# Mutations in a nanobody designed against Ahtivirus sagseatwo ferrochelatase

Target, the ferrochelatase or possibly one domain of it: MTYAISGYDFLPSLLDEREVSYLGAILNKEFESRTAAWDEGRGMTKMIYKPPCAEVYYHRVQYFLNSYLRTDLLETYWFCTRYYNKSFMAAHTDRNACEVSVSLNITQDQPWELQLLDRFGAKQKFETLPGDAVLYSGIDLEHWRTPYQGEQYTQLFFHYVRSTGPYNREQGDEGPADYGV

Starting nanobody (both chains are numbered sequentially): QVQLVESGGGLVQPGGSLRLSCAASGFDFDVVALGWFRQDPGKEREFVAALVPAADIRAYADSVKGRFTISRDNAKNTLYLQMNNPKPEDTAVYYCARLGYIYNIRSVESYRYWGQGTQVTVSS

Co-folded model of the target and the binder:
Amino acid sequence: MTYAISGYDFLPSLLDEREVSYLGAILNKEFESRTAAWDEGRGMTKMIYKPPCAEVYYHRVQYFLNSYLRTDLLETYWFCTRYYNKSFMAAHTDRNACEVSVSLNITQDQPWELQLLDRFGAKQKFETLPGDAVLYSGIDLEHWRTPYQGEQYTQLFFHYVRSTGPYNREQGDEGPADYGV
Amino acid sequence: QVQLVESGGGLVQPGGSLRLSCAASGFDFDVVALGWFRQDPGKEREFVAALVPAADIRAYADSVKGRFTISRDNAKNTLYLQMNNPKPEDTAVYYCARLGYIYNIRSVESYRYWGQGTQVTVSS
Repeated sequence: MTYAISGYDFLPSLLDEREVSYLGAILNKEFESRTAAWDEGRGMTKMIYKPPCAEVYYHRVQYFLNSYLRTDLLETYWFCTRYYNKSFMAAHTDRNACEVSVSLNITQDQPWELQLLDRFGAKQKFETLPGDAVLYSGIDLEHWRTPYQGEQYTQLFFHYVRSTGPYNREQGDEGPADYGV
Repeated sequence: QVQLVESGGGLVQPGGSLRLSCAASGFDFDVVALGWFRQDPGKEREFVAALVPAADIRAYADSVKGRFTISRDNAKNTLYLQMNNPKPEDTAVYYCARLGYIYNIRSVESYRYWGQGTQVTVSS
């Protein structure tokens, strides 16, 4: 009901504490080895394209969503973003390959809200904990984050398209060209 | 329906000033990021400046830093580009654009909606 009508849904504890702690530890090492420059153009962030440690969860969540949404999803891609003090996400909508999207909290040292405009023009805010996720139609809903007040925040994104939907040709999309692929 | 309409272009002397305007409608002006791009005939559009309201971020191309200022008036739903000390190489068609995809706010590929453009000519 909620996702089909509003274009978003809150998914509490999509990963449990052990799973999210496991991913956080691996991703901390991965981000520590990254030298990617970041400026305000990309919200002062670092990114990892399709981190292997998340692959099993990408497929498990796909399977869960097939049942939850009563539709078959096709894979496009996943990626991980680390935000730092004053990092932000400019308001935007996503590419067609992101028709069905999961924004999954992995680590934080301060609360931070994902904000979006729903289909009725109302602003919605989601304060998540590690393991929580927001399911959203990123191609339809404008979404953003204001400057982070903590030191590190790690977010994992899973993207899919519906097999019977208008964007099923996006299956296997490799993400934006500048994600370091 | 998203609309972006540029105005204020024209002929300006080097060292003078000119202010471009972009009237915006059909979206939440207080939230959505907007940018200015410019284009010479036969060349690709290039980034000039962007404003991210939610983060209070103003970004500029190196070639215009210290000379151009991006700003907005929320009551009028209008974005501005103040062009001080323009140079002949600033001659171009200037476009207002709305961010759609967040690859990079400096990248033309990140902008989904575009105005029709306004010509700025800096006399040589």

Nothing here is measured in a laboratory: structures are computed, and each effect is judged from the predicted quality of the interface.

## L99I/N104I

The CDR3 pair L99I/N104I is predicted to destabilize the complex severely. In the starting design, binder N104 rests against target G41 and R42, while L99 only grazes the target. The mutant has no reliable placement, so contacts cannot explain the loss.

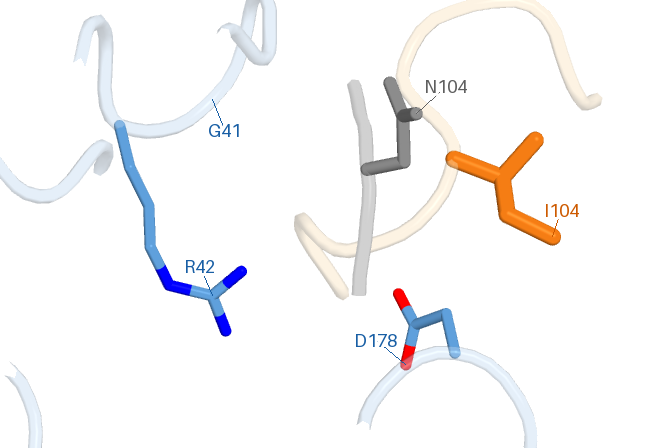
N104I beside target G41, R42 and D178, with the old side chain gray, the new one orange and target residues blue, as in all close-ups. Each close-up shows one of several predicted models, with close polar atoms joined by dashes; the discussion ignores those that don't recur across predictions.

## I57M/L99D

I57M/L99D ranks far lower than the starting design. Binder I57, in CDR2, originally lies against target E40 and F88, but the mutant cannot be positioned with confidence. Both trials so far replace L99, which may matter despite its minimal target contact.

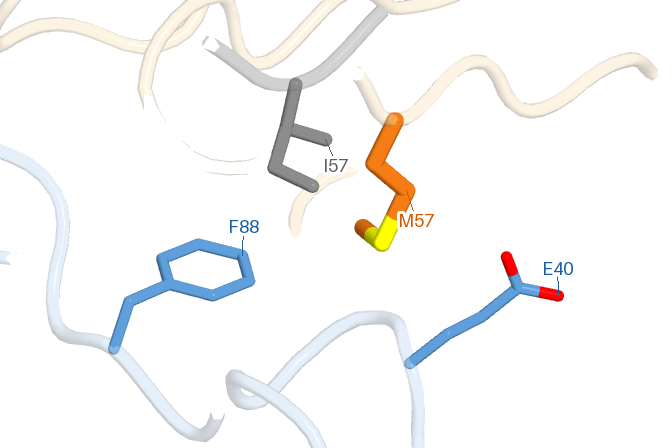
I57M with target E40 and F88.

## V52F/I102T

V52F/I102T is predicted to be neutral. Binder F52 meets target F88 and A90, as valine did. The smaller, polar T102 keeps target H92 but releases M89 and A90. A new backbone hydrogen bond from binder V31 to target A91 may partly compensate. The starting design remains the current lead.

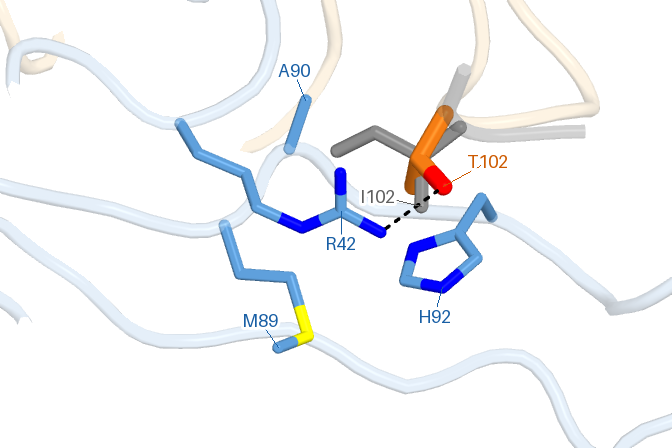
I102T with target R42, M89, A90 and H92.

## Y101R/R112K

With Y101R/R112K, the design ranks lower. Binder position 101 trades aromatic packing on target D94 and R95 for a hydrogen bond to N96. Binder K112 loses the arginine's hydrogen bonds to target T93 and the D94 backbone, perhaps because lysine is shorter and has fewer donors.

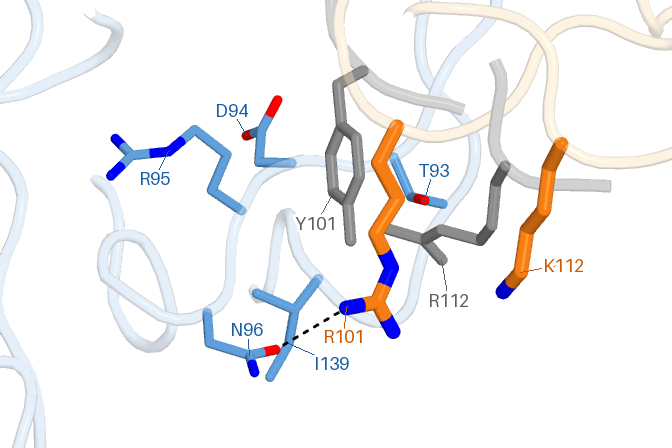
Y101R and R112K with target T93, D94, R95 and N96.

## V31I/Y103D

The predicted effect of V31I/Y103D is deleterious. In CDR1, binder I31 keeps target W144 and adds L117. Binder Y103 gives up its hydrogen bond to target R95 and its packing on R95 and P176; the aspartate instead forms a salt bridge with target R42, beside M89 and H92. These gains apparently fail to cover the losses.

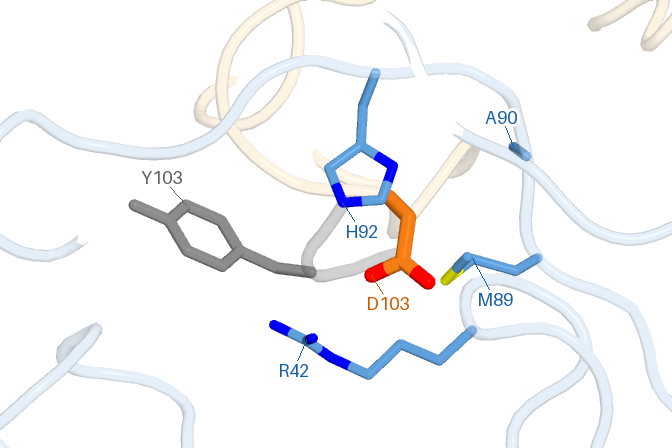
Y103D with target R42, M89, A90 and H92, the old binder overlaid on the new pose.

## D28N/I105W

D28N/I105W is predicted to destabilize the complex. Binder N28 gains contact with target L117. Binder W105 still lies against target E40 and G41 but lacks the backbone hydrogen bond to G41. Binder I57 and A59 also leave target E40, suggesting that the bulky indole disturbs its surroundings.

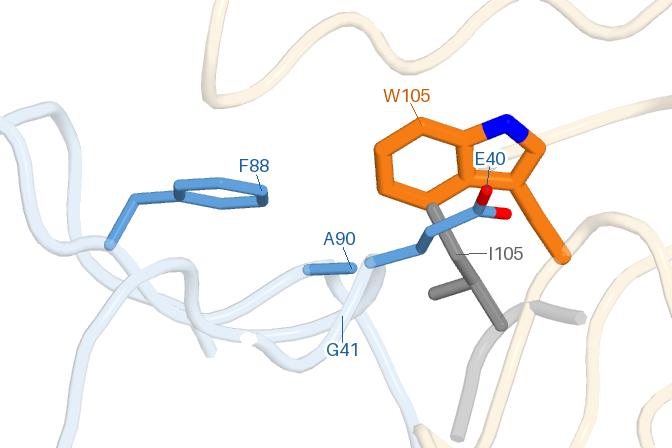
I105W with target E40, G41, F88 and A90.

## Y103D/N104S

Y103D/N104S leaves the ranking essentially unchanged. Binder D103 only brushes target R42, and S104 has no persistent partner. New contacts from binder V31 to target A91 and from binder I57 to target W38 may offset the tyrosine's lost interactions. Neither mutation is kept.

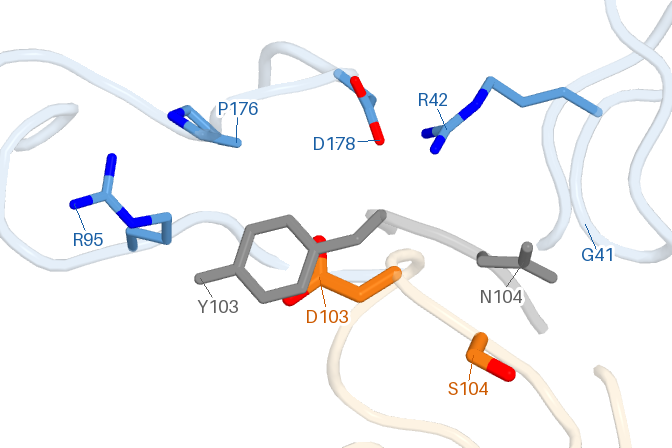
Y103D and N104S with target G41, R42, R95 and P176.

## V31I/A54I

V31I/A54I is predicted to stabilize the complex and becomes the current lead. Binder I31 now reaches target K123 as well as W144. In CDR2, I54 lies against target F88, W144 and T146, where alanine made little contact. Larger aliphatic side chains plausibly cover this aromatic patch more fully, although their separate contributions are unknown.

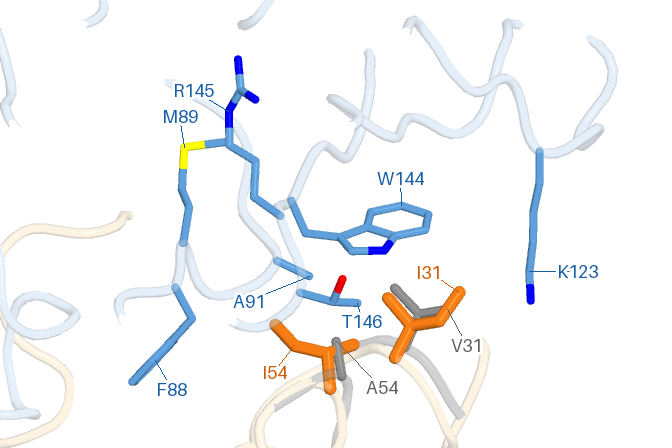
A54I and V31I with target F88, K123, W144 and T146.

## A55F/I105K

A55F/I105K ranks far below the current lead. In the lead, binder A55 sits against target F88 and P147, and I105 against target G41. The ring may be too large or the lysine's charge unsuitable, but no dependable model of the complex emerges to tell.

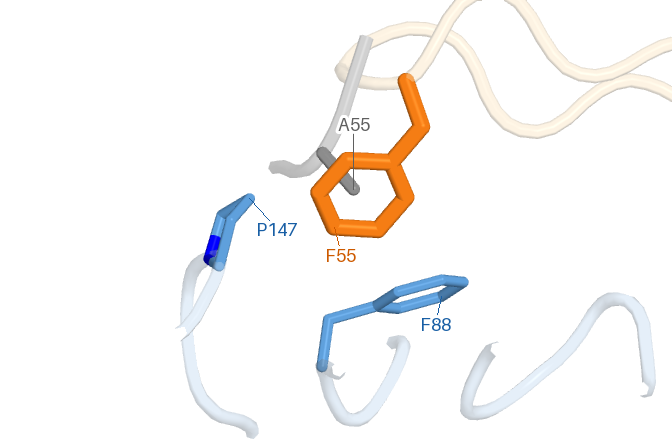
A55F with target F88 and P147.

## I54V/Y101W

The prediction for I54V/Y101W is neutral, and the lead stands. The shorter binder V54 retains only target W144, while W101 covers target D94 and R95 as tyrosine did. Binder Y103 also loses target R95. These lost contacts carry no evident net cost.

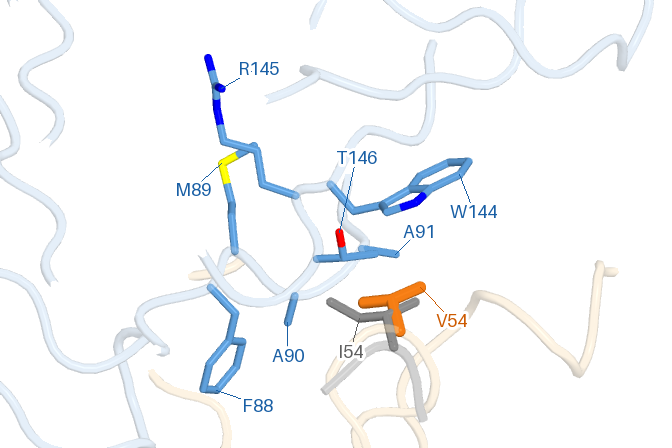
I54V with target F88, W144 and T146.

## I102L/Y103D

I102L/Y103D ranks level with the lead and is not retained. The two binder residues roughly exchange sites: L102 takes over target R95 and P176, while D103 moves to target M89 and H92 and forms a salt bridge with R42. Both surfaces stay occupied, which may explain the tie.

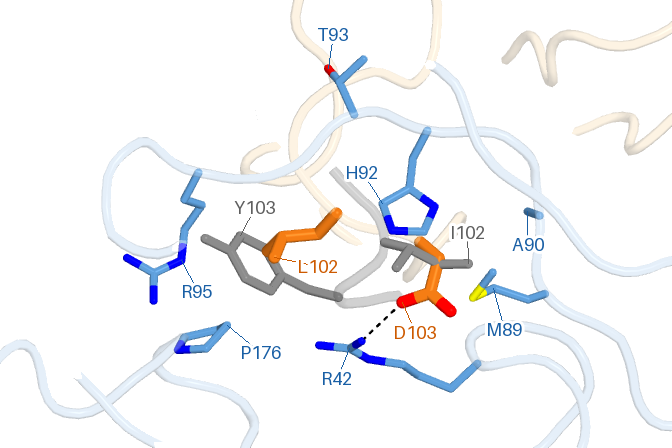
Y103D and I102L with target R42, M89, H92, R95 and P176, the old binder overlaid on the new pose.

## V52Y/Y103F

V52Y/Y103F is predicted to be strongly deleterious. Binder Y52 keeps target F88 and A90, but the nanobody shifts and its I54 leaves target F88 and W144. Binder F103 abandons target R95 and P176 for R42, A90 and H92. Earlier designs tolerate a ring at 52 or loss of the tyrosine at 103, so the displacement may matter more than either change alone.

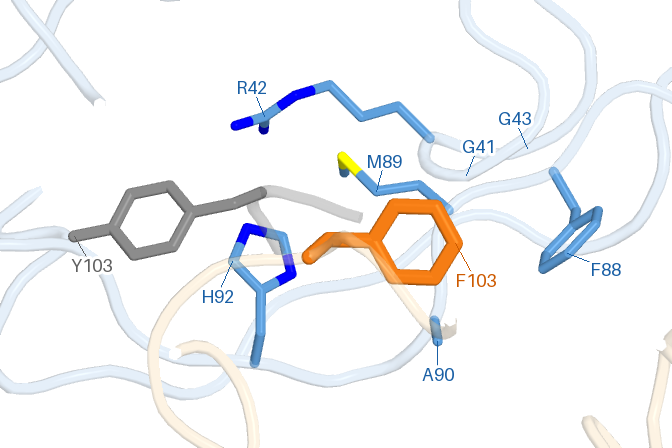
Y103F with target R42, A90 and H92, the old binder overlaid on the new pose.

## I31D/A59H

A large destabilization is predicted for I31D/A59H. Binder D31 loses target W144 and only skims K123, consistent with a carboxylate being poorly suited to covering an indole. Binder H59 gains a hydrogen bond to target E40, but the salt bridge from binder R106 to that glutamate disappears, as does binder I54's contact with target F88.

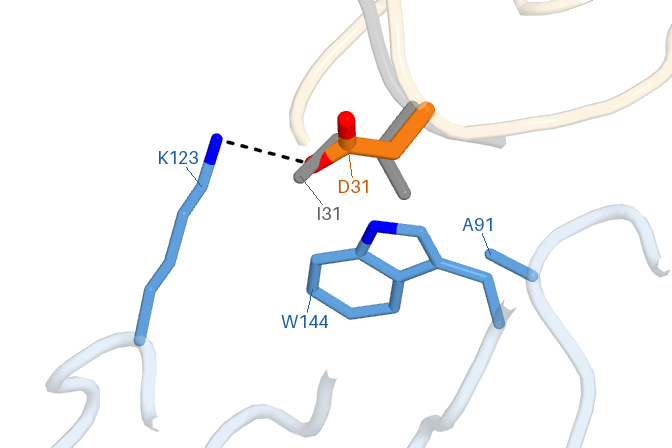
I31D with target A91, K123 and W144.

## I57V/N104S

I57V/N104S is predicted to be beneficial and is carried forward. Though smaller, binder V57 adds target W38 to E40 and F88. Binder S104 releases target G41 and R42, and I102 picks up R42. Shorter side chains may let the loops settle differently. The gain comes despite loss of binder I105's backbone hydrogen bond to target G41, which therefore seems dispensable.

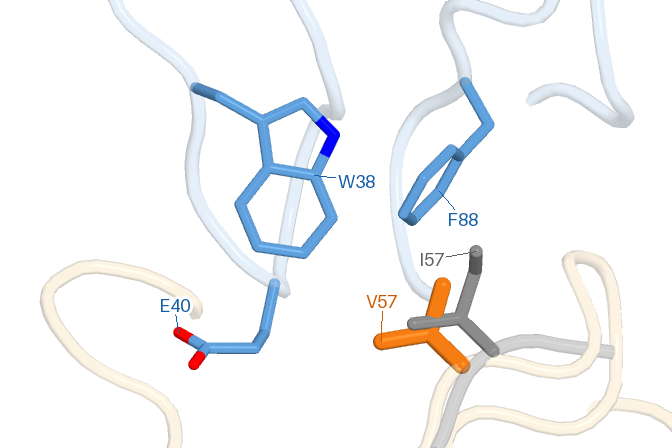
I57V with target W38, E40 and F88.

## Y101G/R106N

Y101G/R106N ranks lower than the new lead. Binder G101 makes a backbone hydrogen bond to target T93 but has no ring to lay against T93 and D94. Uncharged N106 cannot keep the salt bridge to target E40, and the one between binder D28 and target K123 also goes. Lost packing and charge pairing may both contribute.

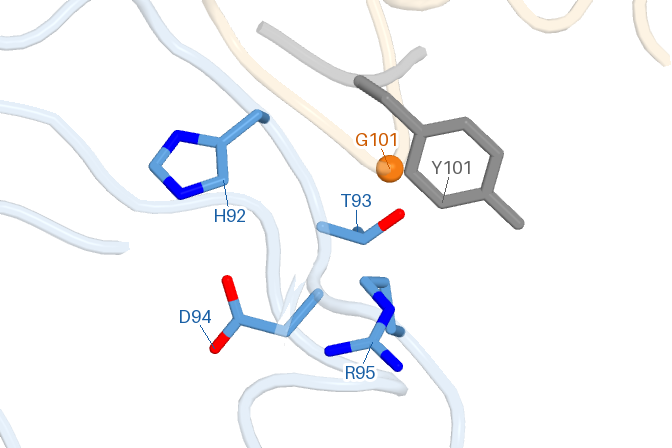
Y101G with target H92, T93, D94 and R95.

## A55I/Y101H

For A55I/Y101H, the predicted effect is severely deleterious. The lead has binder A55 on target F88 and Y101 on target T93 and D94; the mutant's contacts are too uncertain to interpret. Both enlargements of A55 accompany this kind of result, hinting at limited room, though neither is tested alone.

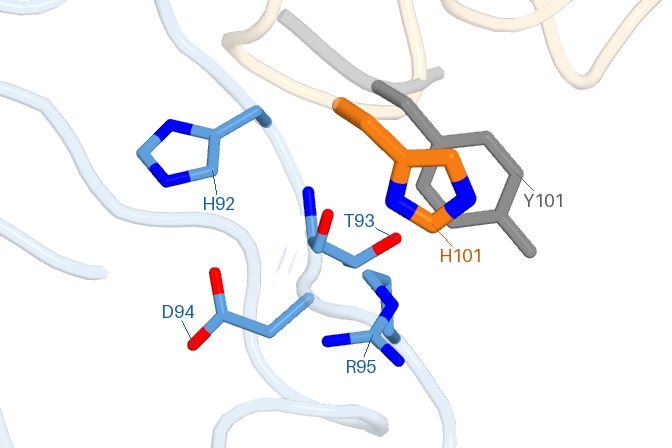
Y101H with target H92, T93, D94 and R95.

## V32G/R98I

V32G/R98I is predicted to destabilize the complex. Binder position 32 is marginal to target A91 and E142 both before and after. Binder I98 loses the arginine's salt bridge to target E142 and finds no other partner. That loss is the likelier cause, although glycine could also loosen CDR1.

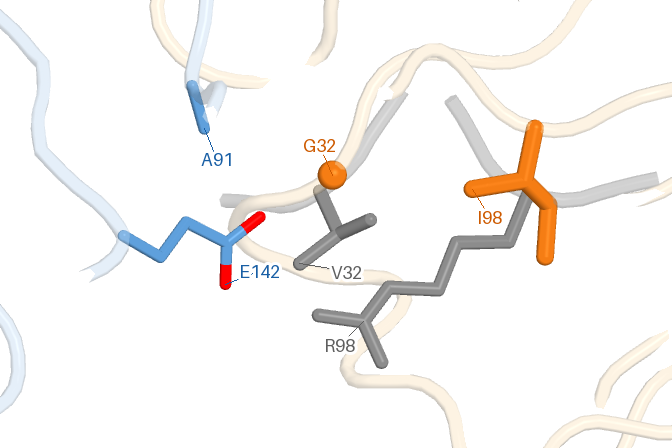
V32G and R98I with target A91 and E142.

## I102L/I105V

I102L/I105V ranks higher and becomes the lead. Binder L102 keeps target R42 and H92, exchanges A90 for G41, and gains a backbone hydrogen bond to R42. The smaller V105 withdraws from target G41 while staying on E40, possibly making room for the leucine.

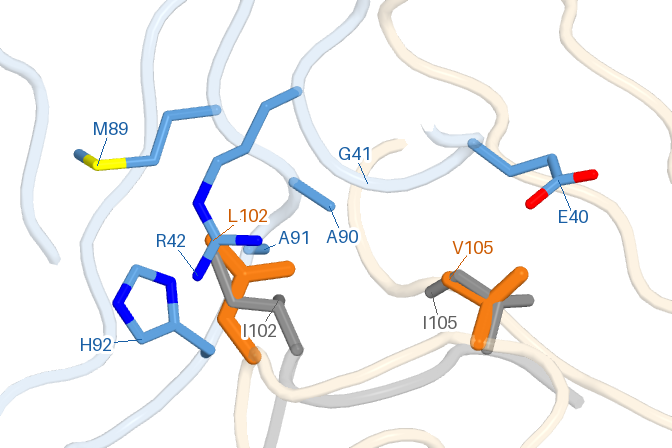
I102L and I105V with target E40, G41, R42, A90 and H92.

## The final design

The best design combines V31I/A54I/I57V/I102L/N104S/I105V. It ranks far higher than the starting nanobody, and its interface is predicted with confidence.

Final sequence: QVQLVESGGGLVQPGGSLRLSCAASGFDFDIVALGWFRQDPGKEREFVAALVPIADVRAYADSVKGRFTISRDNAKNTLYLQMNNPKPEDTAVYYCARLGYLYSVRSVESYRYWGQGTQVTVSS

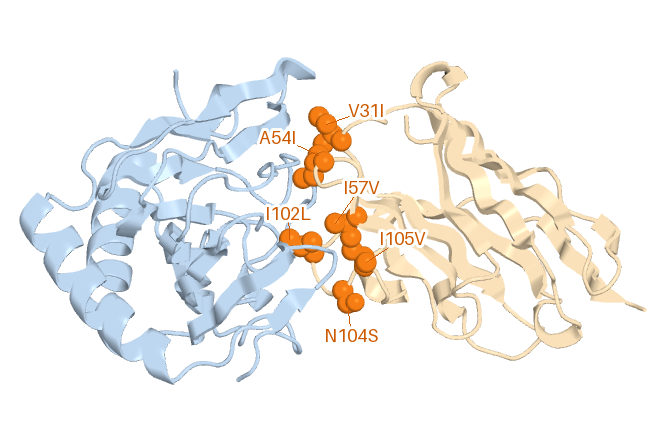
The whole final complex, with the target pale blue, the binder pale orange and side chains that differ from the start as orange spheres.

## What the predictions favor

Because mutations come in pairs, preferences at single positions are inferences. The predictions favor aliphatic binder side chains on the target's aromatic residues: isoleucine at 31 against W144, isoleucine or valine at 54 on the same patch, alanine at 55 against F88, and valine at 57 against W38 and F88.

In CDR3, they favor leucine at 102 against target G41, R42 and H92, with compact serine and valine at 104 and 105. Binder 101 suits tyrosine or tryptophan over target D94, and Y103 covers target R95 and P176, although aspartate there is sometimes tolerated.

The polar contacts to preserve are the salt bridges from binder D28, R98 and R106 to target K123, E142 and E40, respectively, and the hydrogen bonds from binder R112 and the G100 backbone to target T93.

The changes to avoid in the binder are those seen only in lower-ranking designs, notably replacing L99, enlarging A55, placing aspartate at 31 or tryptophan or lysine at 105, and removing the arginines at 98, 106 or 112.